Scientist: The target is a bacterial NADH:ubiquinone oxidoreductase 30kDa subunit domain-containing protein.

Target sequence: MSLSAIKQKLAEIAVRSADAASPVPLAVDTAHAVRGTDLDVTVPPERVTDAARVLDEAAFMLESITGVDFIAEGQMEVVYDYTFTASGERVAIRARVPRAKPELPTVCGIHPGANWHERETHDFFGIVFTGHPDLIPLLLPEDADFHPLRKDYGA

Starting minibinder: MMTREEIHEKLLEALLKAKKTGDFTETYELVKQLVREHPEEFPGVDPEVLGQFFLYQDRYWNQ

In silico complex, binder last:
């Protein structure tokens, strides 16, 4: 599947700009071409599994999952970095969740490599991946009740 | 030999430093080193895969 076909499928699930007077799909952020991604799409958090299926069907590999704490906006963001190894093409999928209840579905059923990345993200940000088979601490102590990459930790 | 407790303390110190500076490359190297030196604490873990989280964190932290 070409990058153009991926973009078209992702446009059907992308979040529209909330500040636009008319609907404008946010399927691509052209500023990310400087950051080494070819496509950057924000999706509703409940649609991250749909985005994961598009990339799996396109034979992209999930390279990383990480979090971003937008504390000033009361949100967490999850970033999924997908790579097509043969071409070096890169696609970023982003999803925003409320910081007060930072939950979204696991993609482990689609990308088994996500298992570890989701545990890391939960450790450091406290983001819950619902349906994850074993969401226990990976790098933090078993009884950790803190998330050290939150912006208000250790201040 | 480092204890589990010492490993976690070292990681937390590196994270707090990285948050202050906005540079996670030291944390990337530390995580890889900890996994290589303590494979029994991280069974089946690829140090490069685990370390990539912190390289991507470096990219996004300042957004």
């Amino acid at each position: 599947m070409s990058l153009s076909a991926i973009k078209q499928k992702l446009a059907e699930i992308a979040v529209r700009s909330a500040d636009a007077a008319s609907p404008v799909p946010l399927a691509v952020d052209t500023a990310h071409a400087v950051r080494g991604t070819d496509l950057d799409v924000t999706v509703p958090p409940e649609r991250v599994t749909d985005a994961a299926r598009v990339l799996d069907e396109a034979a992209f590999m999930l390279e990383s999952i990480t979090g971003v704490d937008f504390i000033a906006e009361g949100q967490m963001e999850v970033v999924y970095d997908y790579t097509f190894t043969a071409s070096g093409e890169r696609v970023a999928i982003r999803a925003r969740v409320p910081r007060a209840k930072p939950e979204l579905p696991t993609v482990c059923g689609i990308h088994p490599g996500a298992n570890w990345h989701e545990r890391e993200t939960h450790d450091f940000f406290g983001i819950v991946f619902t349906g994850h088979p074993d969401l226990i601490p990976l790098l933090l102590p078993e009884d950790a009740d803190f998330h050290p990459l939150r912006k208000d930790y250790g201040a | 030999m480092m204890t589990r407790e010492e490993i976690h303390e070292k990681l937390l110190e590196a994270l707090l430093k990285a948050k202050k500076t906005g540079d996670f490359t030291e944390t990337y190297e530390l995580v890889k080193q900890l996994v290589r030196e303590h494979p029994e604490e991280f069974p089946g873990v690829d140090p490069e895969v685990l370390g990539q989280f912190f390289l991507y964190q470096d990219r996004y932290w300042n957004q």

Every structure and binding effect discussed here is computed, not measured.

The first trial gives the binder p.Leu12Lys in helix 1 and p.Tyr56Gln, p.Gln57Trp and p.Arg59Glu in helix 3. What happens?

Colleague: Leu12 rests against the target's Phe146 and Pro148, Tyr56 hydrogen-bonds to its Glu63 and Arg90, Gln57 bonds to its Gly67 backbone, and Arg59 lies near its Arg90. Predicted affinity falls sharply. No reliable pose emerges, so the cause is uncertain, though a charge in a nonpolar patch could contribute.

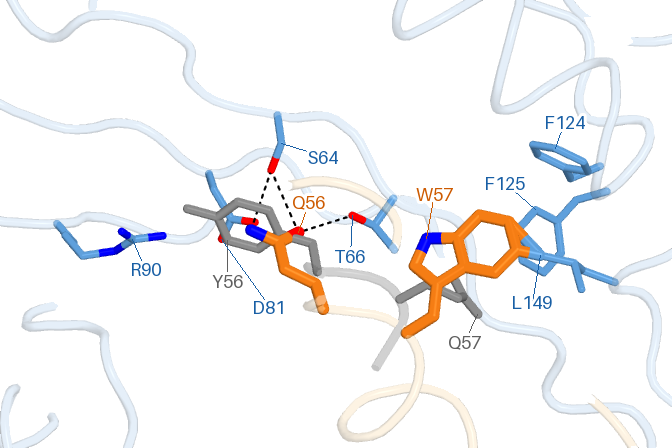
Binder p.Tyr56Gln and p.Gln57Trp near target Arg90 and Phe125, with old side chains gray, new ones orange and target residues blue. Dashes in these pictures mark polar contacts in a single prediction; some don't hold up in repeat predictions, and the text doesn't count them.

Scientist: What about p.His8Tyr in helix 1, p.Val45Leu in a loop and p.Phe54Leu in helix 3?

Colleague: His8 hydrogen-bonds to the target's Leu139 backbone, Val45 touches its Trp116, and Phe54 its Phe124 and Leu139. Predicted affinity is about the same, so the start remains the current lead. Tyr8 lacks the hydrogen bond and Leu54 makes little contact, while Leu45 adds target Leu138, perhaps compensating.

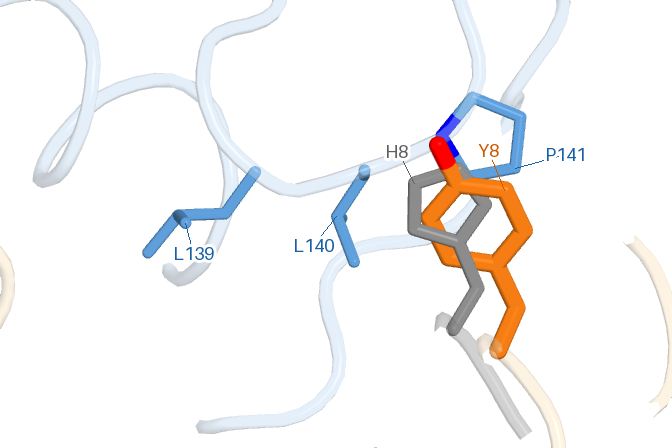
Binder p.His8Tyr beside target Leu139, Leu140 and Pro141.

Scientist: And p.Val45Leu with p.Val49Ser and p.Arg59Trp?

Colleague: Val45 meets the target's Trp116, Val49 in helix 3 grazes its His117, and Arg59 faces its like-charged Arg90. This scores level with the current lead and is not kept. Leu45 retains its partner, Ser49 has none, and Trp59 lies against target Arg35.

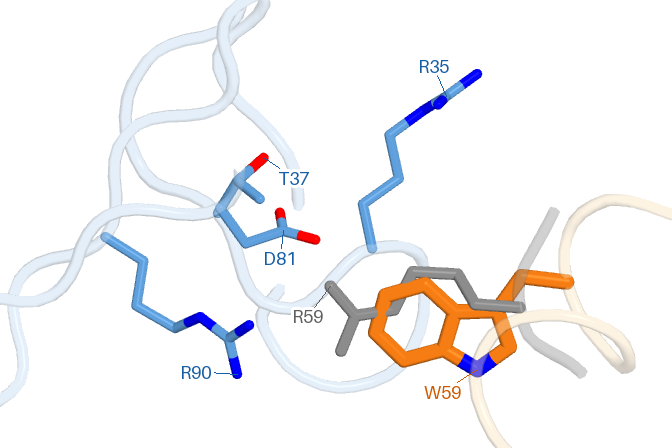
Binder p.Arg59Trp near target Arg35 and Arg90.

Scientist: Next come p.Gln52Tyr, p.Phe53Leu, p.Gln57Asn and p.Trp61Glu, all in helix 3.

Colleague: Gln52 skims the target's Glu63, while Phe53, Gln57 and Trp61 share its Leu149 and touch its Phe124, Phe125 and Lys151, respectively. The variant is predicted to bind worse. Leu53 sits against target His117 and Glu120, Asn57 meets target Thr66, and Tyr52 and Glu61 hardly engage. Lost packing around target Leu149 is a plausible cause.

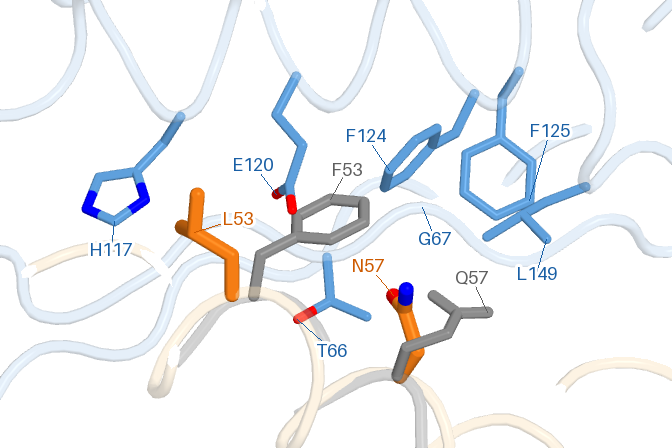
Binder p.Phe53Leu and p.Gln57Asn near target Phe124, Phe125 and Leu149.

Scientist: What does p.Arg59Trp do alone, removing the positive charge near target Arg90?

Colleague: Predicted affinity hardly moves, and Arg59 stays. Tryptophan again leans on target Arg35, suggesting that trading possible repulsion for this contact brings little.

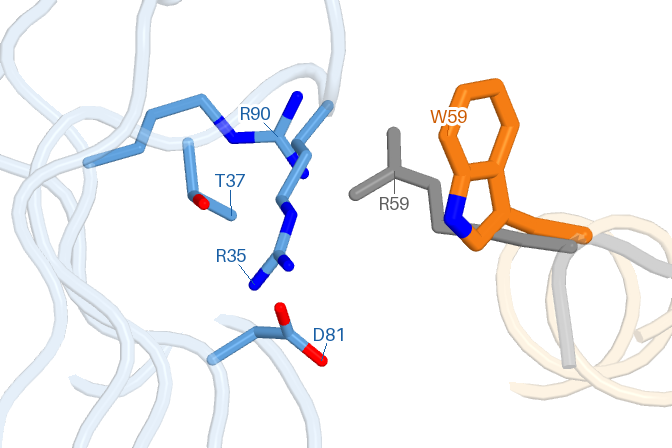
Binder p.Arg59Trp with target Arg35, Asp81 and Arg90.

Scientist: And p.Trp61Gln, replacing the ring against target Leu149 and Lys151?

Colleague: It is predicted to bind about as well, and is not carried forward. Gln61 hydrogen-bonds to the target's Gly67 backbone, which may offset the lost packing.

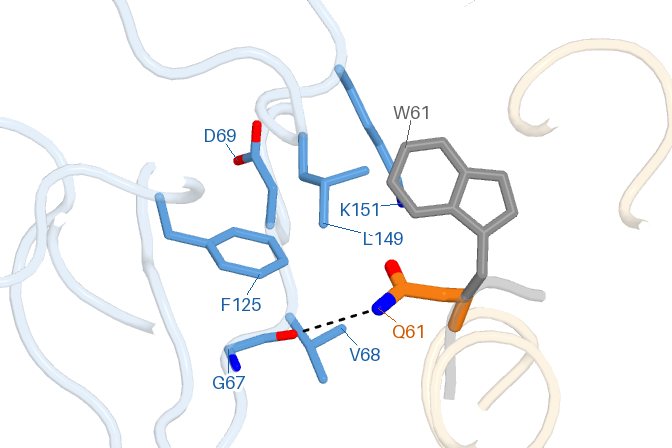
Binder p.Trp61Gln near target Gly67, Leu149 and Lys151.

Scientist: How about p.Gln52Arg, where glutamine only brushes target Glu63 and Ser64?

Colleague: Predicted affinity rises, making this the current lead. Arg52 lies along target Glu63 and hydrogen-bonds to its backbone. A longer, positive side chain probably suits this acidic strand position.

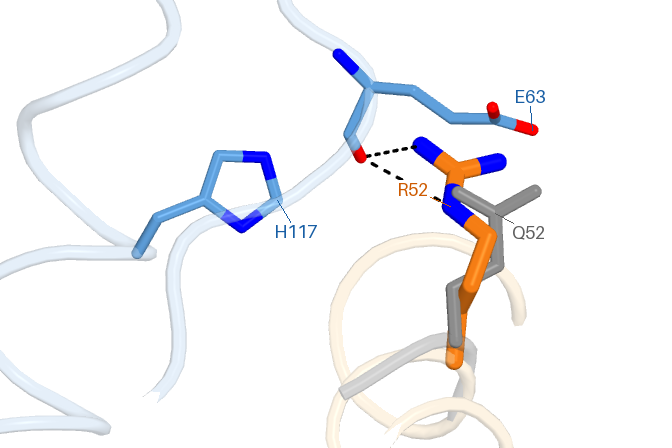
Binder p.Gln52Arg near target Glu63 and His117.

Scientist: With Arg52 in place, what follows from p.Leu12Trp, p.Phe54His and p.Gln57Val?

Colleague: Leu12 contacts the target's Phe146 and Pro148, Phe54 its Phe124, and Gln57 now hydrogen-bonds to its Thr66. The design scores far below the current lead. Without a dependable pose, contacts cannot say which substitution is responsible.

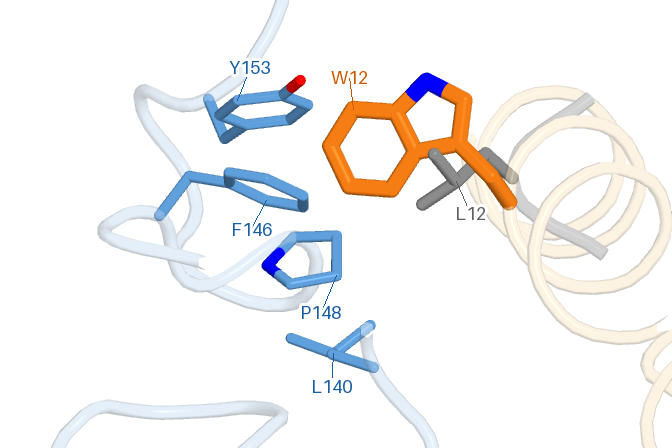
Binder p.Leu12Trp near target Phe146 and Pro148.

Scientist: Then p.His8Asn, where histidine bonds to the target's Leu139 backbone and touches its Pro141?

Colleague: Predicted affinity is essentially unchanged, so the current lead stands. Asn8 keeps only the proline contact, suggesting that the hydrogen bond is dispensable.

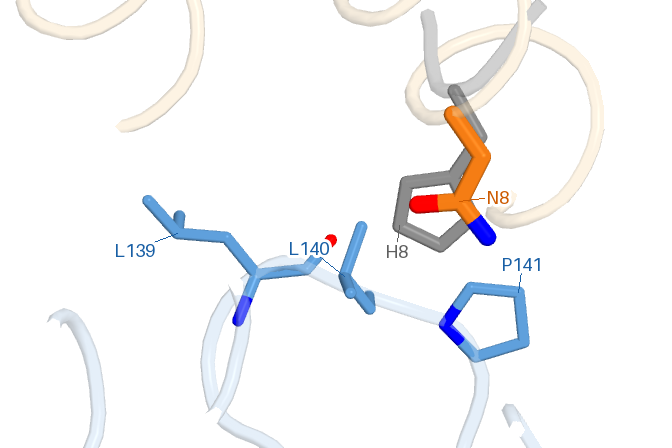
Binder p.His8Asn beside target Leu139 and Pro141.

Scientist: The next trial combines p.Arg52Tyr, p.Tyr56Leu, p.Arg59Gln and p.Tyr60Trp in helix 3.

Colleague: Arg52 and Tyr56 hydrogen-bond to target Glu63, while target Asp81 takes a salt bridge from Arg59 and a hydrogen bond from Tyr60. Predicted affinity decreases. Tyr52 bonds to the target's Asp81 and Arg90, and Gln59 to its Arg35 backbone, but Leu56 and Trp60 only pack. The rearranged polar network seems a poorer fit for these charged strands.

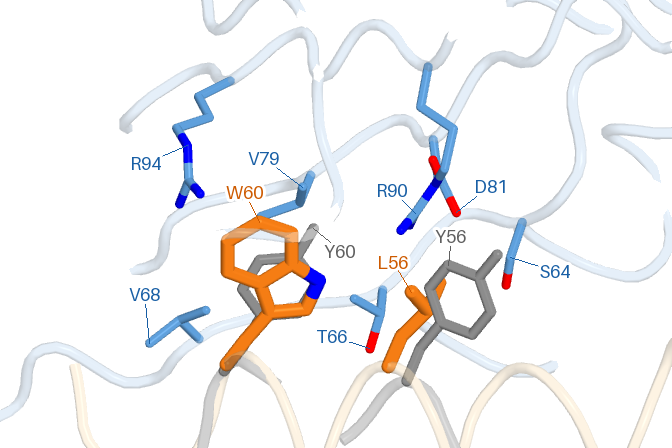
Binder p.Tyr60Trp and p.Tyr56Leu near target Val79, Asp81 and Arg94.

Scientist: What of p.His8Asn together with p.Leu11Val and p.Gln57Met?

Colleague: His8 bonds to target Leu139, which Leu11 in helix 1 scarcely reaches. Gln57 bonds to target Thr66 while lying against target Phe125 and Leu149. Predicted affinity is higher, and all three join the current lead. Asn8 makes the backbone bond here, Val11 meets target Phe124 and Leu139, and Met57 keeps the two nonpolar partners, which may prefer it to an amide. Since p.His8Asn alone is neutral, the other substitutions are likelier contributors, but their effects cannot be separated.

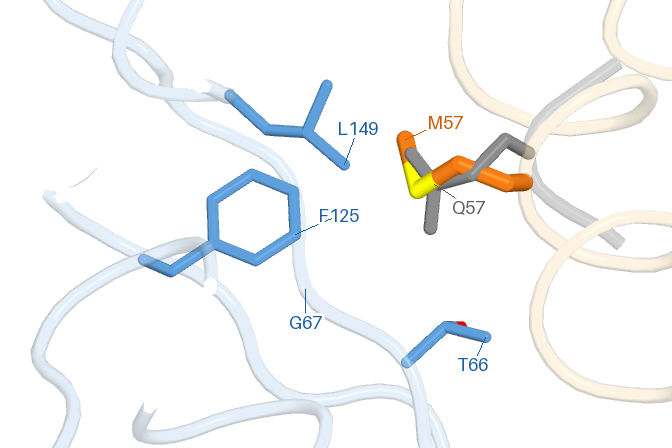
Binder p.Gln57Met near target Thr66, Phe125 and Leu149.

Scientist: Now p.Met1Gly and p.His38Asn in loops, p.Ala14Ser in helix 1 and p.Asp58Asn in helix 3?

Colleague: None of the old residues touches the target consistently. The variant scores above the current lead and replaces it. The new residues make no steady target contact either, and Asn8 loses its backbone bond, so the contacts do not explain the gain.

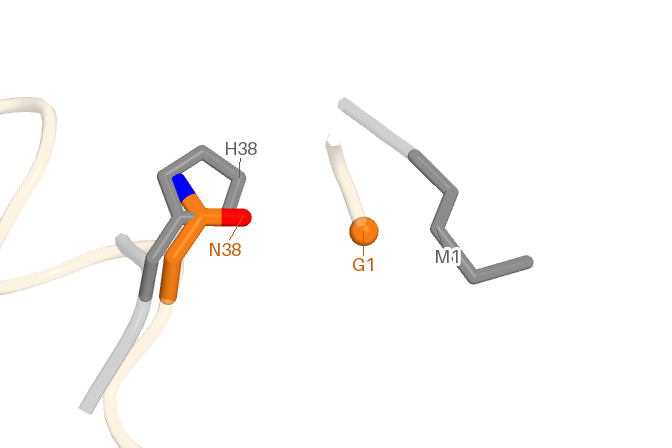
Binder p.Met1Gly and p.His38Asn, with no target residue close enough to draw.

Scientist: And p.Val49Ile, where valine now sits against target Trp116 and His117?

Colleague: Predicted affinity holds steady, and valine stays. Ile49 makes a backbone hydrogen bond to target His117, but the extra carbon apparently adds little.

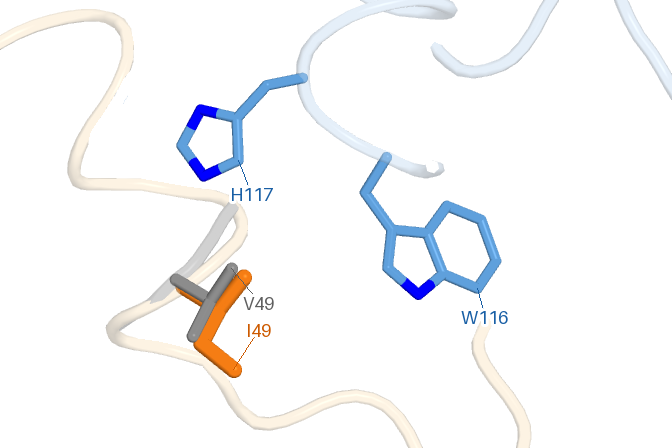
Binder p.Val49Ile beside target Trp116 and His117.

Scientist: How do p.Asn8Tyr, p.Phe53Ser, p.Tyr56Arg and, at the C-terminus, p.Gln63Arg fare?

Colleague: Asn8 touches the target's Leu140 and Pro141, and Phe53 nestles among its Ile65, Thr66, Glu120, Thr121 and Phe124. Tyr56 bonds to its Glu63 and Arg90, and Gln63 to its Arg94. Predicted affinity is far lower. Tyr8 gains a bond to the target's Leu140 backbone, Ser53 only bonds to its Glu120, and Arg63 disengages. Arg56 forms a salt bridge with target Glu63 but approaches the positive target Arg90. Lost aromatic packing and repulsion probably outweigh the new bonds.

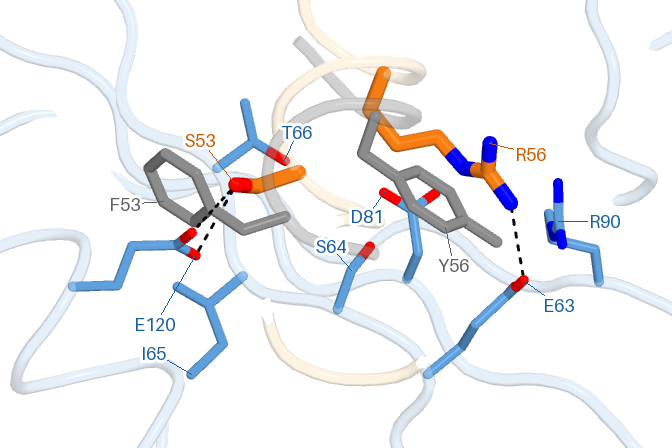
Binder p.Phe53Ser and p.Tyr56Arg near target Glu63, Arg90 and Glu120.

Scientist: What about p.Tyr56His, p.Met57Ile and p.Tyr60Ala?

Colleague: Both tyrosines contact the target's Asp81, Tyr60 also covers its Val68 and Val79, and Met57 meets its Phe125 and Leu149. This design is predicted to bind much worse. His56 bonds to target Ser64 and Asp81, and Ile57 retains methionine's partners, but Ala60 hardly reaches the surface. Uncovering the valines may be costly, though no trial isolates that change.

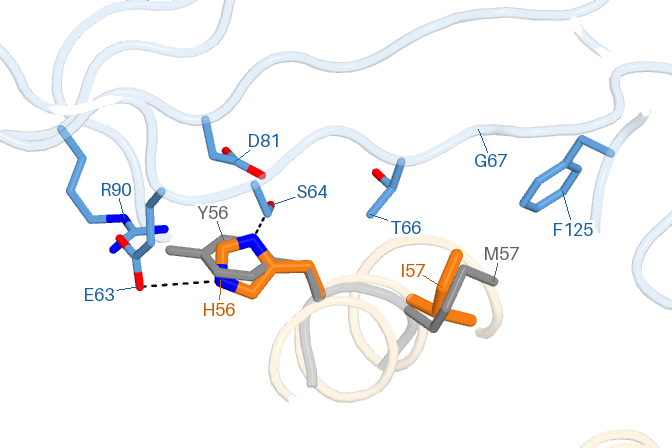
Binder p.Tyr56His and p.Met57Ile near target Ser64, Asp81 and Phe125.

Scientist: And p.Lys19Trp in helix 1, p.Phe42Tyr in a loop and p.Leu50Tyr in helix 3?

Colleague: Lys19 hydrogen-bonds to the target backbone at Pro148 and Arg150, while Phe42 and Leu50 flank target Leu139. Predicted affinity decreases steeply. Trp19 keeps only the second bond and shifts onto target Lys151. Both tyrosines still touch target Leu139, with Tyr50 bonding to its backbone. A looser hold on the loop, or hydroxyls in a nonpolar patch, could be responsible.

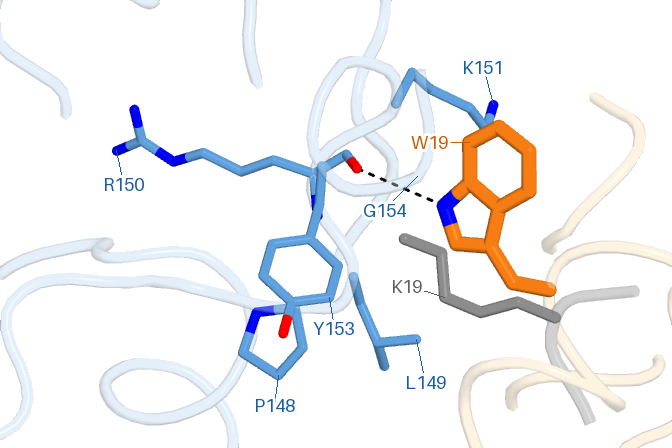
Binder p.Lys19Trp near target Pro148, Arg150 and Lys151.

Scientist: Which design is best overall?

Colleague: The one carrying p.Met1Gly, p.His8Asn, p.Leu11Val, p.Ala14Ser, p.His38Asn, p.Gln52Arg, p.Gln57Met and p.Asp58Asn. Its predicted affinity is far higher than the start's, and its interface is modelled with confidence.

Final sequence: GMTREEINEKVLESLLKAKKTGDFTETYELVKQLVRENPEEFPGVDPEVLGRFFLYMNRYWNQ

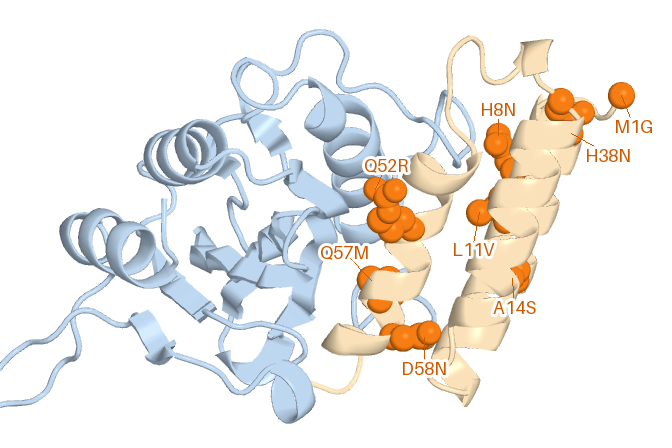
The whole final complex, target pale blue and binder pale orange, with side chains that differ from the start as orange spheres.

Scientist: So what does this target want from a binder?

Colleague: The predictions favor nonpolar cover for the target's Phe124, Phe125 and the loop from Leu138 to Leu149, supplied by binder Val11, Leu12, Leu15, Leu50, Phe53, Phe54 and Met57, with Lys19 bonding to that loop's backbone. Along the target's strands, they favor binder Arg52, the only gain traced to a single substitution, and tyrosines at 56 and 60, which both pack and hydrogen-bond.

Binder positions 8, 45, 49, 59 and 61 tolerate some variation. The warnings all come from combined substitutions, but they argue against shrinking Phe53 or Tyr60, replacing Tyr56, putting charge or bulk at position 12, or enlarging positions 19, 42 and 50 together.